# Substitutions in a minibinder against a PqqD family protein

The target is a PqqD family protein from Frigoribacterium.

Target sequence: MTDGEGTGRGPGEGRVAPAAGGPGAPGGRGAPTVDGRLVVRVSPRVAVARDGDALVVAQLDRSALRRLEGTAAELWARLDGVAAVDDLVDASLADHPGADPAAVREQVAAFVDQLLAEGLVERAERA

Starting binder: SEEEREYRELARYIADIAEEIKKKHPDLKPLTEEEVDRAIREEIRRFGVPEKYRPNVLENFRAIIKELRR

This is the structural model for those sequences.
């Protein structure tokens, strides 16, 4: 079956809920200074299940679960403990020609911050 | 740490079981909740998931399958 579509529900969100500007997150982060050299890796406490191009990621210790689609799933795939935030931004800009670089950086930074807060990723030291 | 190793092992079981369930049931929507639960328990048994992990695997899988069925 190759229909590849999400019907009936609005599955078109390309972001982890909550998106930038979502409920309750942006108030304390009006000007986050995410170090572009920051490297994160997927937490060993996370299990991943695939559903087509979407991912369901579960933090096994906190019973927290997220569905990642589109750009969020693409960024998640790059969280290998080697790529820095600057590398993630560069990759996202390459995938989205015409996107505003400042907006992409803000979105990537917010995504990484949220994953850190939820325990889905953890800081990695560069070798 | 031993705890991190245990979580990595748990995550591996969950990922492997999820993949096997998707292979056997590419569309989960026709299955009843009881049929889904039975499929999960069968794969837990077939993969040899240690008893100490089974409650956690079951709990997380119920949540994962609910999300996959959306």
């Amino acid at each position: 079956m190759t229909d590849g579509e999400g019907t009936g529900r609005g599955p078109g969100e390309g972001r982890v809920a909550p998106a930038a500007g979502g409920p309750g997150a942006p108030g304390g982060r009006g000007a986050p200074t995410v170090d572009g050299r920051l490297v994160v890796r997927v937490s060993p406490r996370v299990a991943v299940a695939r559903d087509g191009d979407a991912l369901v990621v579960a933090q096994l210790d906190r019973s927290a679960l997220r569905r990642l689609e589109g750009t969020a799933a693409e960024l998640w795939a790059r969280l290998d403990g080697v790529a820095a935030v600057d590398d993630l931004v560069d990759a996202s800009l390459a995938d989205h020609p015409g996107a505003d670089p400042a907006a992409v950086r803000e979105q990537v930074a917010a995504f990484v911050d949220q994953l850190l807060a939820e325990g889905l990723v953890e800081r990695a030291e560069r070798a | 740490s031993e705890e991190e190793r245990e979580y990595r092992e748990l995550a591996r079981y969950i990922a492997d079981i999820a993949e096997e369930i998707k292979k056997k049931h590419p569309d989960l929507k026709p299955l009843t909740e009881e049929e889904v639960d039975r499929a999960i328990r069968e794969e837990i048994r077939r993969f040899g998931v240690p008893e100490k992990y089974r409650p956690n695997v079951l709990e997380n899988f119920r949540a994962i399958i609910k999300e996959l069925r959306r």

All structures and outcomes are computed rather than measured, with each effect drawn from a comparison of modelled interfaces.

## Tyrosine 7 to phenylalanine

Does changing the binder's tyrosine 7 to phenylalanine raise, lower or preserve predicted binding?

It lowers it, so the starting design remains the incumbent, the best so far. In helix 1, Tyr7 lies against target Arg45, Leu60 and Asp61 and hydrogen-bonds to Asp61. Phenylalanine loses that bond and the Leu60 contact, and binder Glu3 loses its salt bridge to Arg45. The hydroxyl probably helps position the ring.

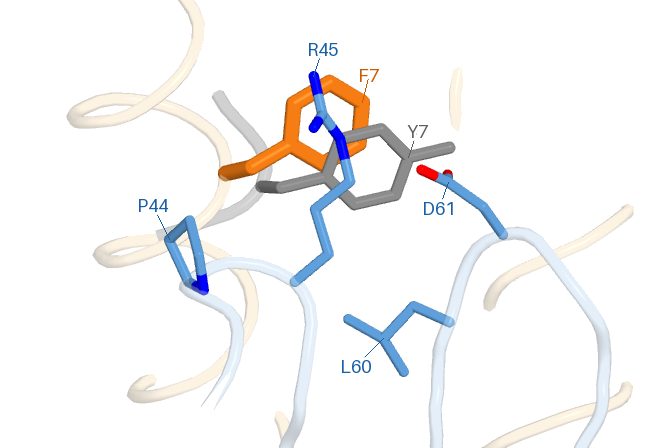
Tyrosine 7 (gray) to phenylalanine (orange), with target Arg45, Leu60 and Asp61 in blue. Each close-up shows one of several predicted models, with close polar atoms joined by dashes; a bond that most other predictions lack is treated as absent in the text.

## Tyrosine 7 to glutamine

Is glutamine here expected to increase affinity?

No; a large decrease is expected, and the binder cannot be placed reliably. Glutamine can form hydrogen bonds, but apparently cannot replace the ring's broad packing surface.

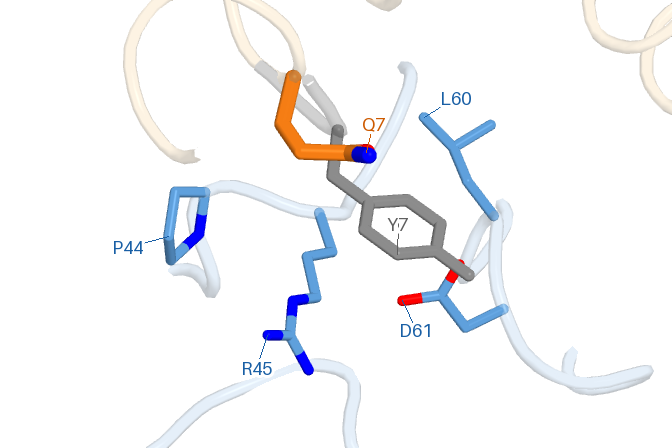
Tyrosine 7 to glutamine, beside target Arg45, Leu60 and Asp61.

## Glutamate 67 to aspartate

True or false: glutamate 67 to aspartate weakens predicted binding.

True, and severely. In helix 3, Glu67 touches target Val56, Leu65 and Arg67, with a backbone hydrogen bond to Arg67. The variant has no dependable bound arrangement, perhaps because the shorter side chain brings its charge too near the two hydrophobic residues.

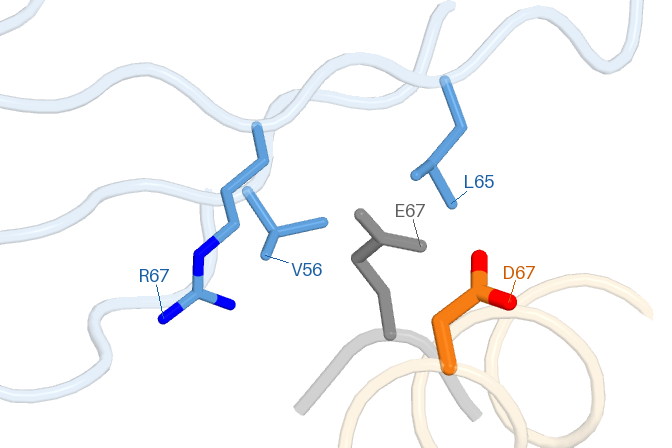
Glutamate 67 to aspartate, overlaid on the incumbent's pose near target Val56, Leu65 and Arg67.

## Glutamate 4 to aspartate

Can I change glutamate 4 to aspartate without expecting to lose binding?

Yes, binding is predicted to improve, and this variant becomes the incumbent. In helix 1, Glu4 touches target Pro44 but sits near the like charge of target Glu122. Asp4 keeps the Pro44 contact and forms a salt bridge with target Arg45, while binder Arg8 gains a backbone-to-backbone hydrogen bond with Pro44. Better charge pairing plausibly explains the gain.

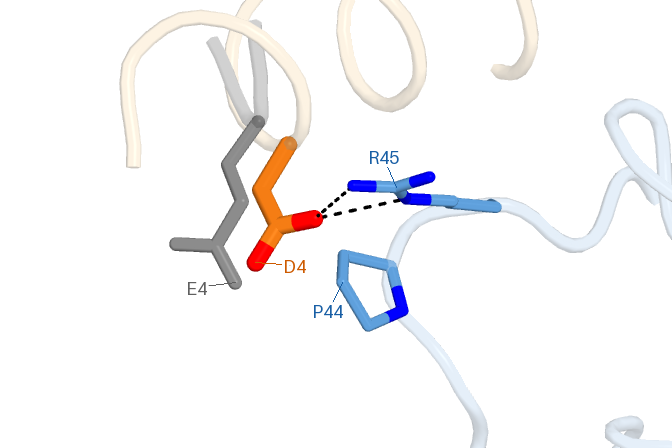
Glutamate 4 to aspartate, in the new pose beside target Pro44 and Arg45.

## Alanine 11 to proline

Does alanine 11 to proline raise, lower or preserve modelled binding?

It lowers it sharply. Ala11 rests against Ala47 in a target strand, and with proline no convincing complex emerges. Lacking a backbone amide hydrogen, proline probably disrupts helix 1.

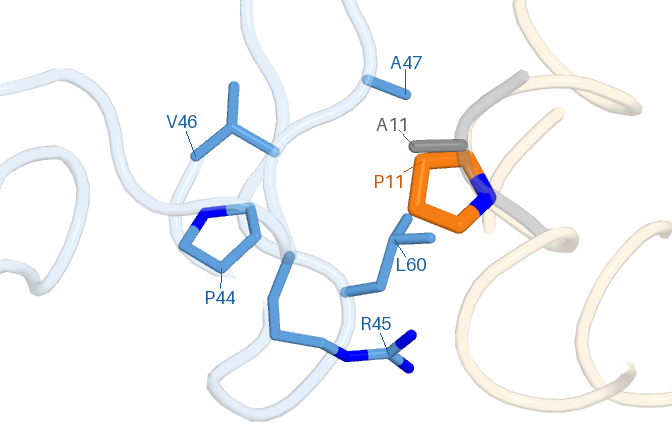
Alanine 11 to proline, near target Val46, Ala47 and Leu60.

## Alanine 11 to serine

Is the milder substitution to serine expected to increase affinity?

No; a decrease is expected. Serine still touches target Ala47, so the contacts alone do not explain it. Burying a hydroxyl against a nonpolar surface may be costly.

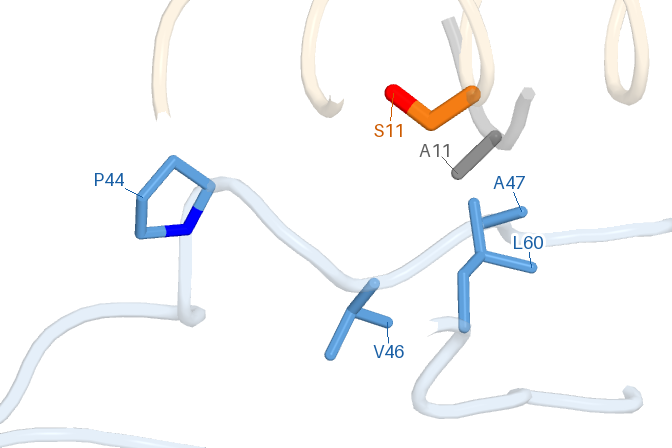
Alanine 11 to serine, near target Val46, Ala47 and Leu60.

## Aspartate 4 to serine

True or false: aspartate 4 to serine makes a weaker predicted binder.

True, much weaker. Asp4 meets target Pro44 and pairs with target Arg45, whereas the serine variant's placement is uncertain. A neutral side chain cannot make that salt bridge, which suggests the charge matters.

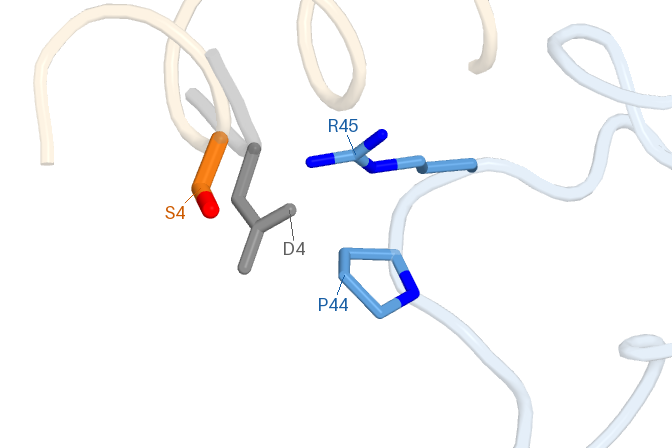
Aspartate 4 to serine, overlaid on the incumbent's pose beside target Pro44 and Arg45.

## Leucine 68 to aspartate

Can I swap leucine 68 to aspartate and expect to keep binding?

No, predicted binding drops steeply. Leu68, in helix 3, nestles against target Asp51 and Val56, and the variant finds no reliable fit. Aspartate likely sacrifices hydrophobic packing while also repelling Asp51.

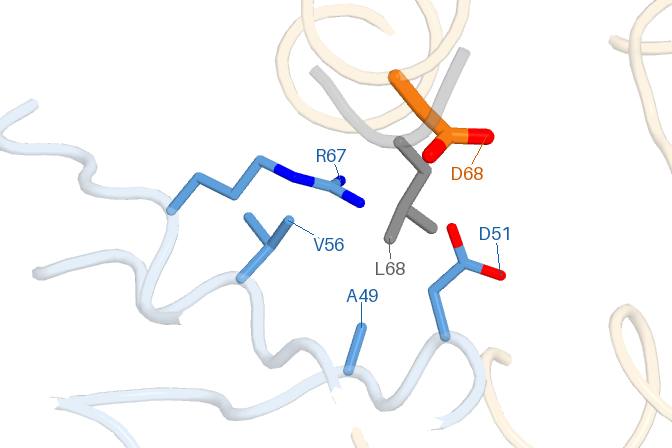
Leucine 68 to aspartate, overlaid on the incumbent's pose near target Asp51 and Val56.

## Glutamate 67 to lysine

Does glutamate 67 to lysine raise, lower or preserve computed binding?

It lowers it greatly, leaving the binding mode unresolved. Glu67 lies against target Val56, Leu65 and Arg67, so a positive charge here may be repelled by the arginine.

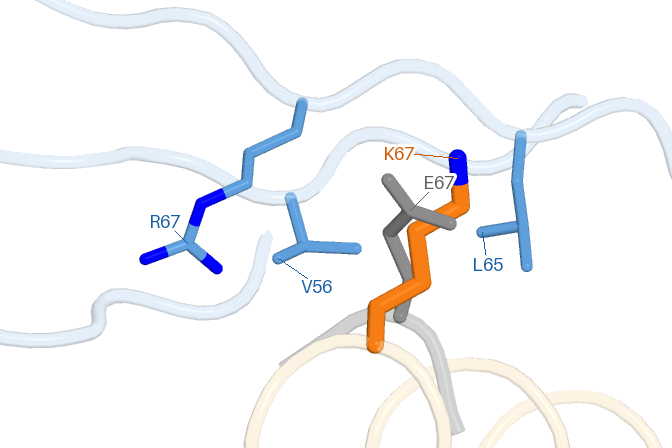
Glutamate 67 to lysine, beside target Val56, Leu65 and Arg67.

## Glutamate 67 to alanine

Is trimming glutamate 67 to alanine expected to increase affinity?

No; little change is expected, and the incumbent stays. Alanine gives up packing against target Leu65 and Arg67 but keeps the Val56 contact and the backbone hydrogen bond. The binder shifts, and its Leu68 gains a backbone hydrogen bond to target Arg67, possibly compensating. The negative charge appears dispensable.

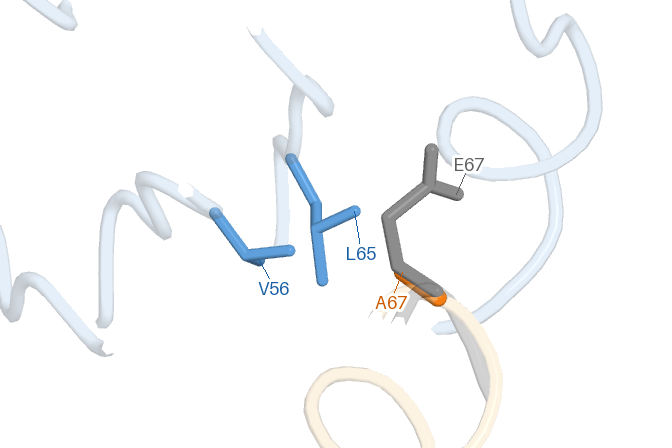
Glutamate 67 to alanine, in the new pose beside target Val56 and Leu65.

## Arginine 70 to aspartate

True or false: arginine 70 to aspartate weakens modelled binding.

True, it becomes weaker. Neither residue at the binder's C-terminus engages the target consistently, so contacts offer no explanation. Negative charge may be unfavorable just beyond this end of helix 3.

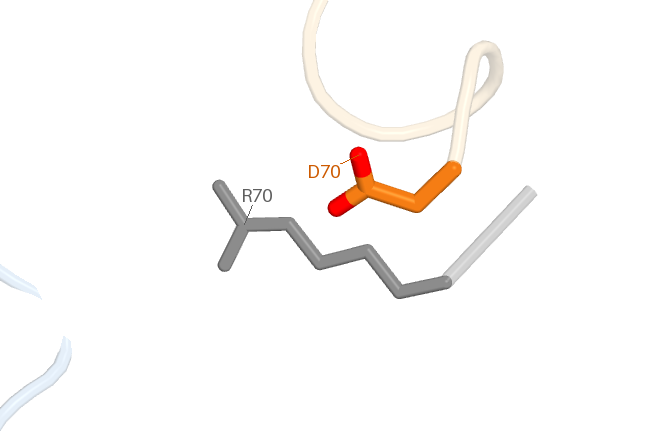
Arginine 70 to aspartate, with no target residue close enough to show.

## Serine 1 to alanine

Can I change serine 1 to alanine without a predicted loss of binding?

No, a large drop is predicted. Ser1, just before helix 1, only grazes target Arg45. Alanine makes no lasting contact, and the backbone hydrogen bond between binder Arg8 and target Pro44 disappears. Serine may cap and steady the helix, since its own contact seems too slight to explain the loss.

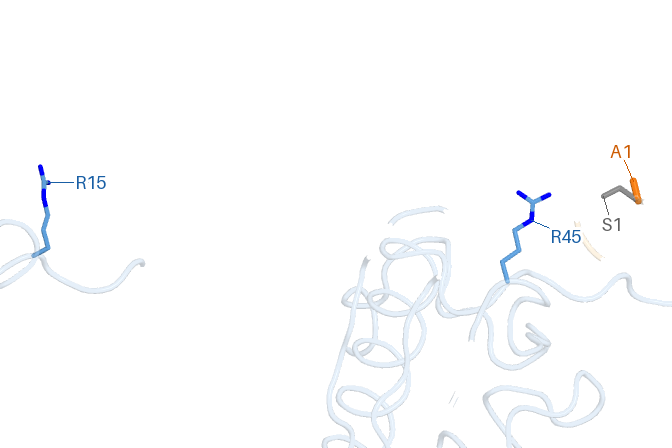
Serine 1 to alanine, with target Arg15 and Arg45.

## Alanine 11 to tryptophan

Does alanine 11 to tryptophan raise, lower or preserve predicted binding?

It lowers it drastically, and no trustworthy placement remains. Where alanine's methyl group meets target Ala47, there is probably no room for an indole ring.

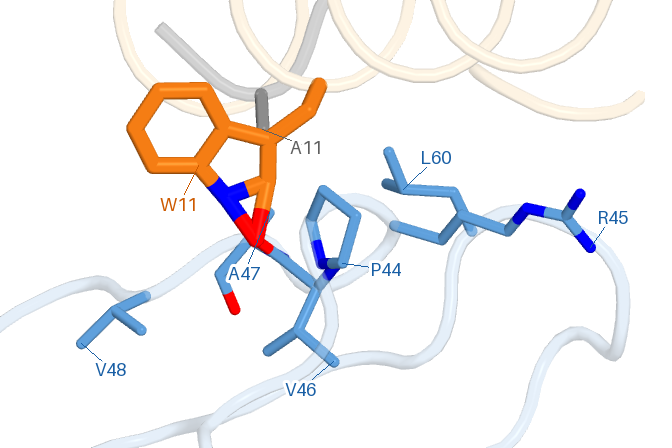
Alanine 11 to tryptophan, near target Val46, Ala47, Val48 and Leu60.

## Leucine 10 to methionine

Is leucine 10 to methionine expected to increase affinity?

Yes, an increase is expected, and Met10 joins Asp4 in the incumbent. Leu10, in helix 1, presses against target Leu60, which methionine merely brushes. Binder Glu67 also stops packing against target Arg67. These losses do not explain the gain, though a flexible, unbranched side chain might ease crowding.

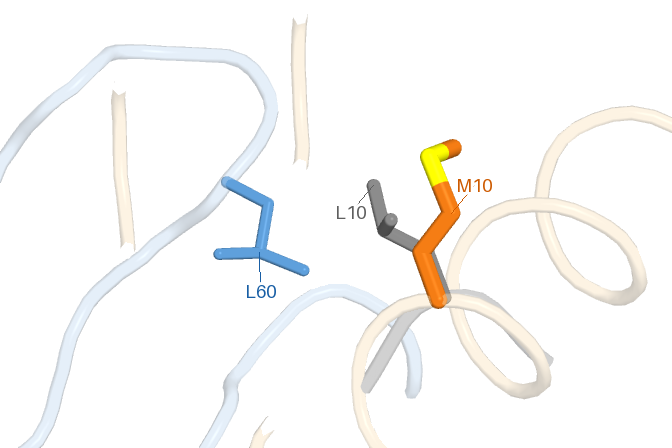
Leucine 10 to methionine, in the new pose beside target Leu60.

## Alanine 11 to tyrosine

True or false: alanine 11 to tyrosine weakens computed binding.

True, by a wide margin. The close contact with target Ala47 gives way to a poorly defined complex. As with tryptophan, the ring is probably too bulky.

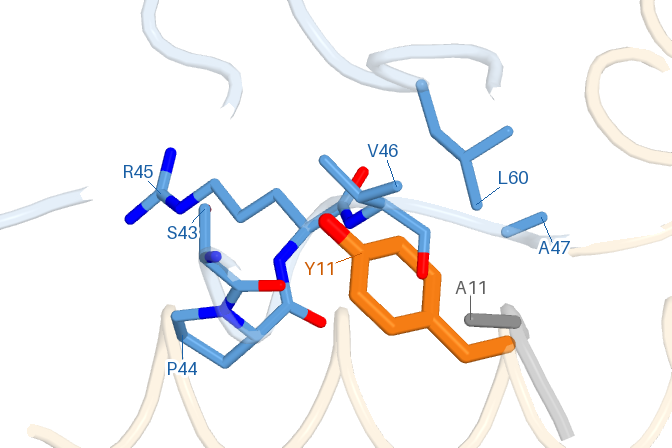
Alanine 11 to tyrosine, overlaid on the incumbent's pose near target Pro44, Ala47 and Leu60.

## Phenylalanine 61 to leucine

Can I change phenylalanine 61 to leucine and expect binding to hold?

Yes, predicted binding improves, and Leu61 is carried forward with Asp4 and Met10. Neither side chain at this helix 3 position maintains contact with the target, and binder Glu67 loses its backbone hydrogen bond to target Arg67. The contacts leave the gain unexplained; leucine may help the binder's own helices fit together.

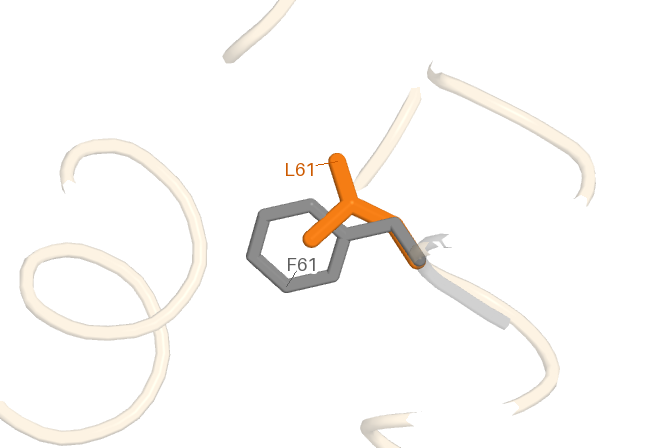
Phenylalanine 61 to leucine, with no target residue near enough to draw.

## Glutamate 67 to methionine

Does glutamate 67 to methionine raise, lower or preserve modelled binding?

It roughly preserves it, and the incumbent keeps glutamate. Both side chains lie against target Val56, Leu65 and Arg67, again suggesting that this position needs no negative charge.

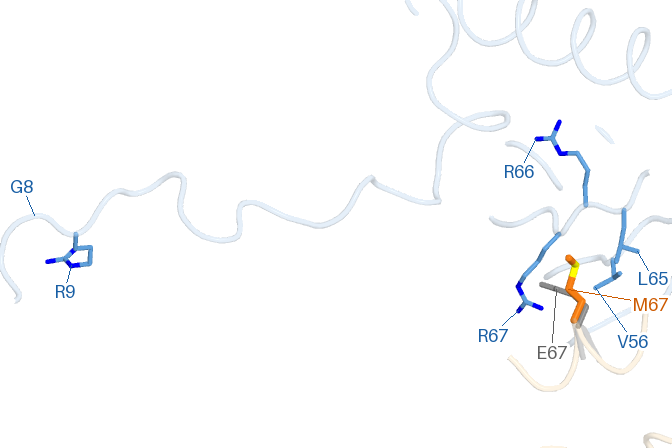
Glutamate 67 to methionine, beside target Val56, Leu65 and Arg67.

## Isoleucine 64 to tyrosine

Is isoleucine 64 to tyrosine expected to increase affinity?

No; a steep decrease is expected. In helix 3, Ile64 sits on the target's strand residues Val56 and Ala58. With tyrosine the binder has no clear position, probably because the long, polar-tipped ring fits this hydrophobic patch poorly.

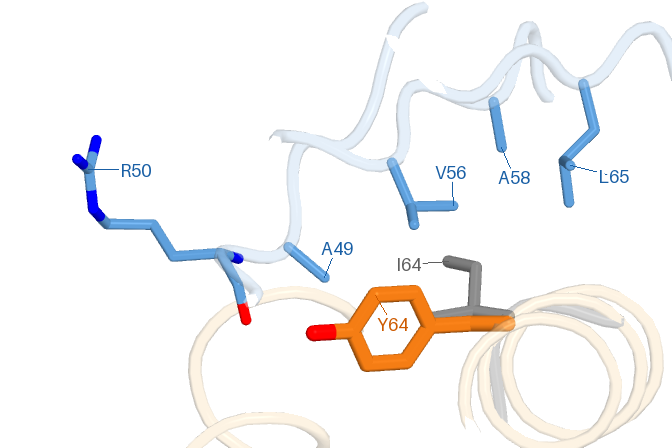
Isoleucine 64 to tyrosine, overlaid on the incumbent's pose near target Val56 and Ala58.

## Alanine 11 to valine

True or false: alanine 11 to valine makes a weaker predicted binder.

False; predicted binding barely shifts, and the incumbent stays. Valine keeps the contact with target Ala47 and adds Arg45, Val46 and Leu60. Binder Asn60 gains a hydrogen bond to the backbone of target Leu60, and binder Leu68 gains contact with target Val56. However, binder Asp4 leaves target Pro44, and binder Tyr7 loses both its packing and its hydrogen bond with target Asp61. The gains and losses appear to cancel.

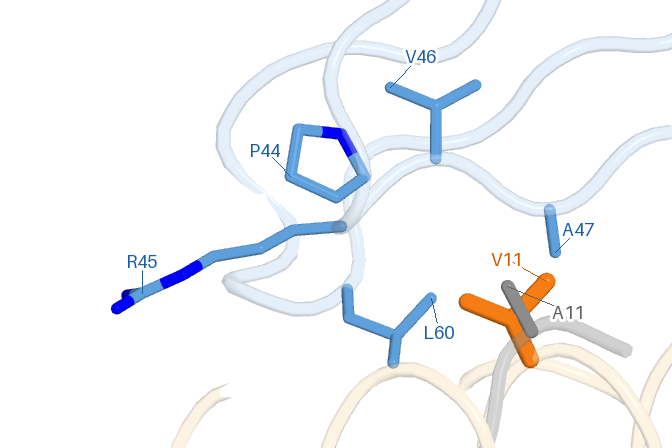
Alanine 11 to valine, near target Arg45, Val46, Ala47 and Leu60.

## What the predictions favor

The best design combines glutamate 4 to aspartate, leucine 10 to methionine and phenylalanine 61 to leucine. It ranks far above the start, and its interface is predicted with confidence.

Final binder: SEEDREYREMARYIADIAEEIKKKHPDLKPLTEEEVDRAIREEIRRFGVPEKYRPNVLENLRAIIKELRR

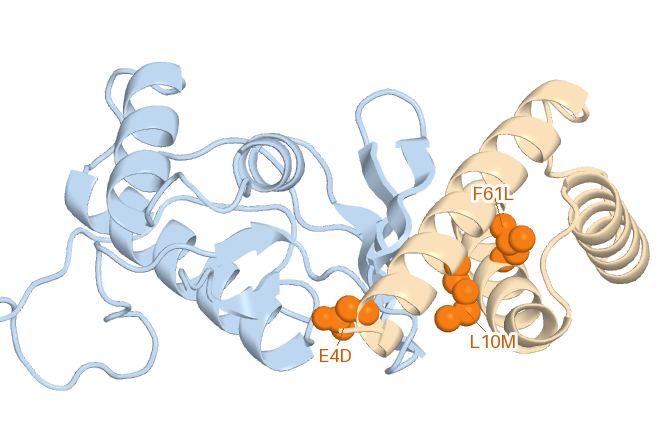
The final complex, with the target pale blue, the binder pale orange and the substituted side chains as orange spheres.

In binder helix 1, the predictions favor a short acid at position 4 to pair with target Arg45, and tyrosine at 7 to cover target Leu60 and hydrogen-bond to Asp61. Facing target Ala47, position 11 needs a small nonpolar side chain, alanine or valine, with binder Ile14 packing alongside.

In helix 3, they favor aliphatic side chains: Ile64 against target Val56 and Ala58, and Leu68 beside target Asp51. Position 67 accepts glutamate, alanine or methionine. The binder's Ser1, Met10 and Leu61 are also preferred, despite little or no target contact.

The predictions disfavor losing the hydroxyl at binder position 1 or 7, or the charge at 4. They also argue against proline, serine or large aromatics at 11, tyrosine at 64, aspartate or lysine at 67, and aspartate at 68 or 70.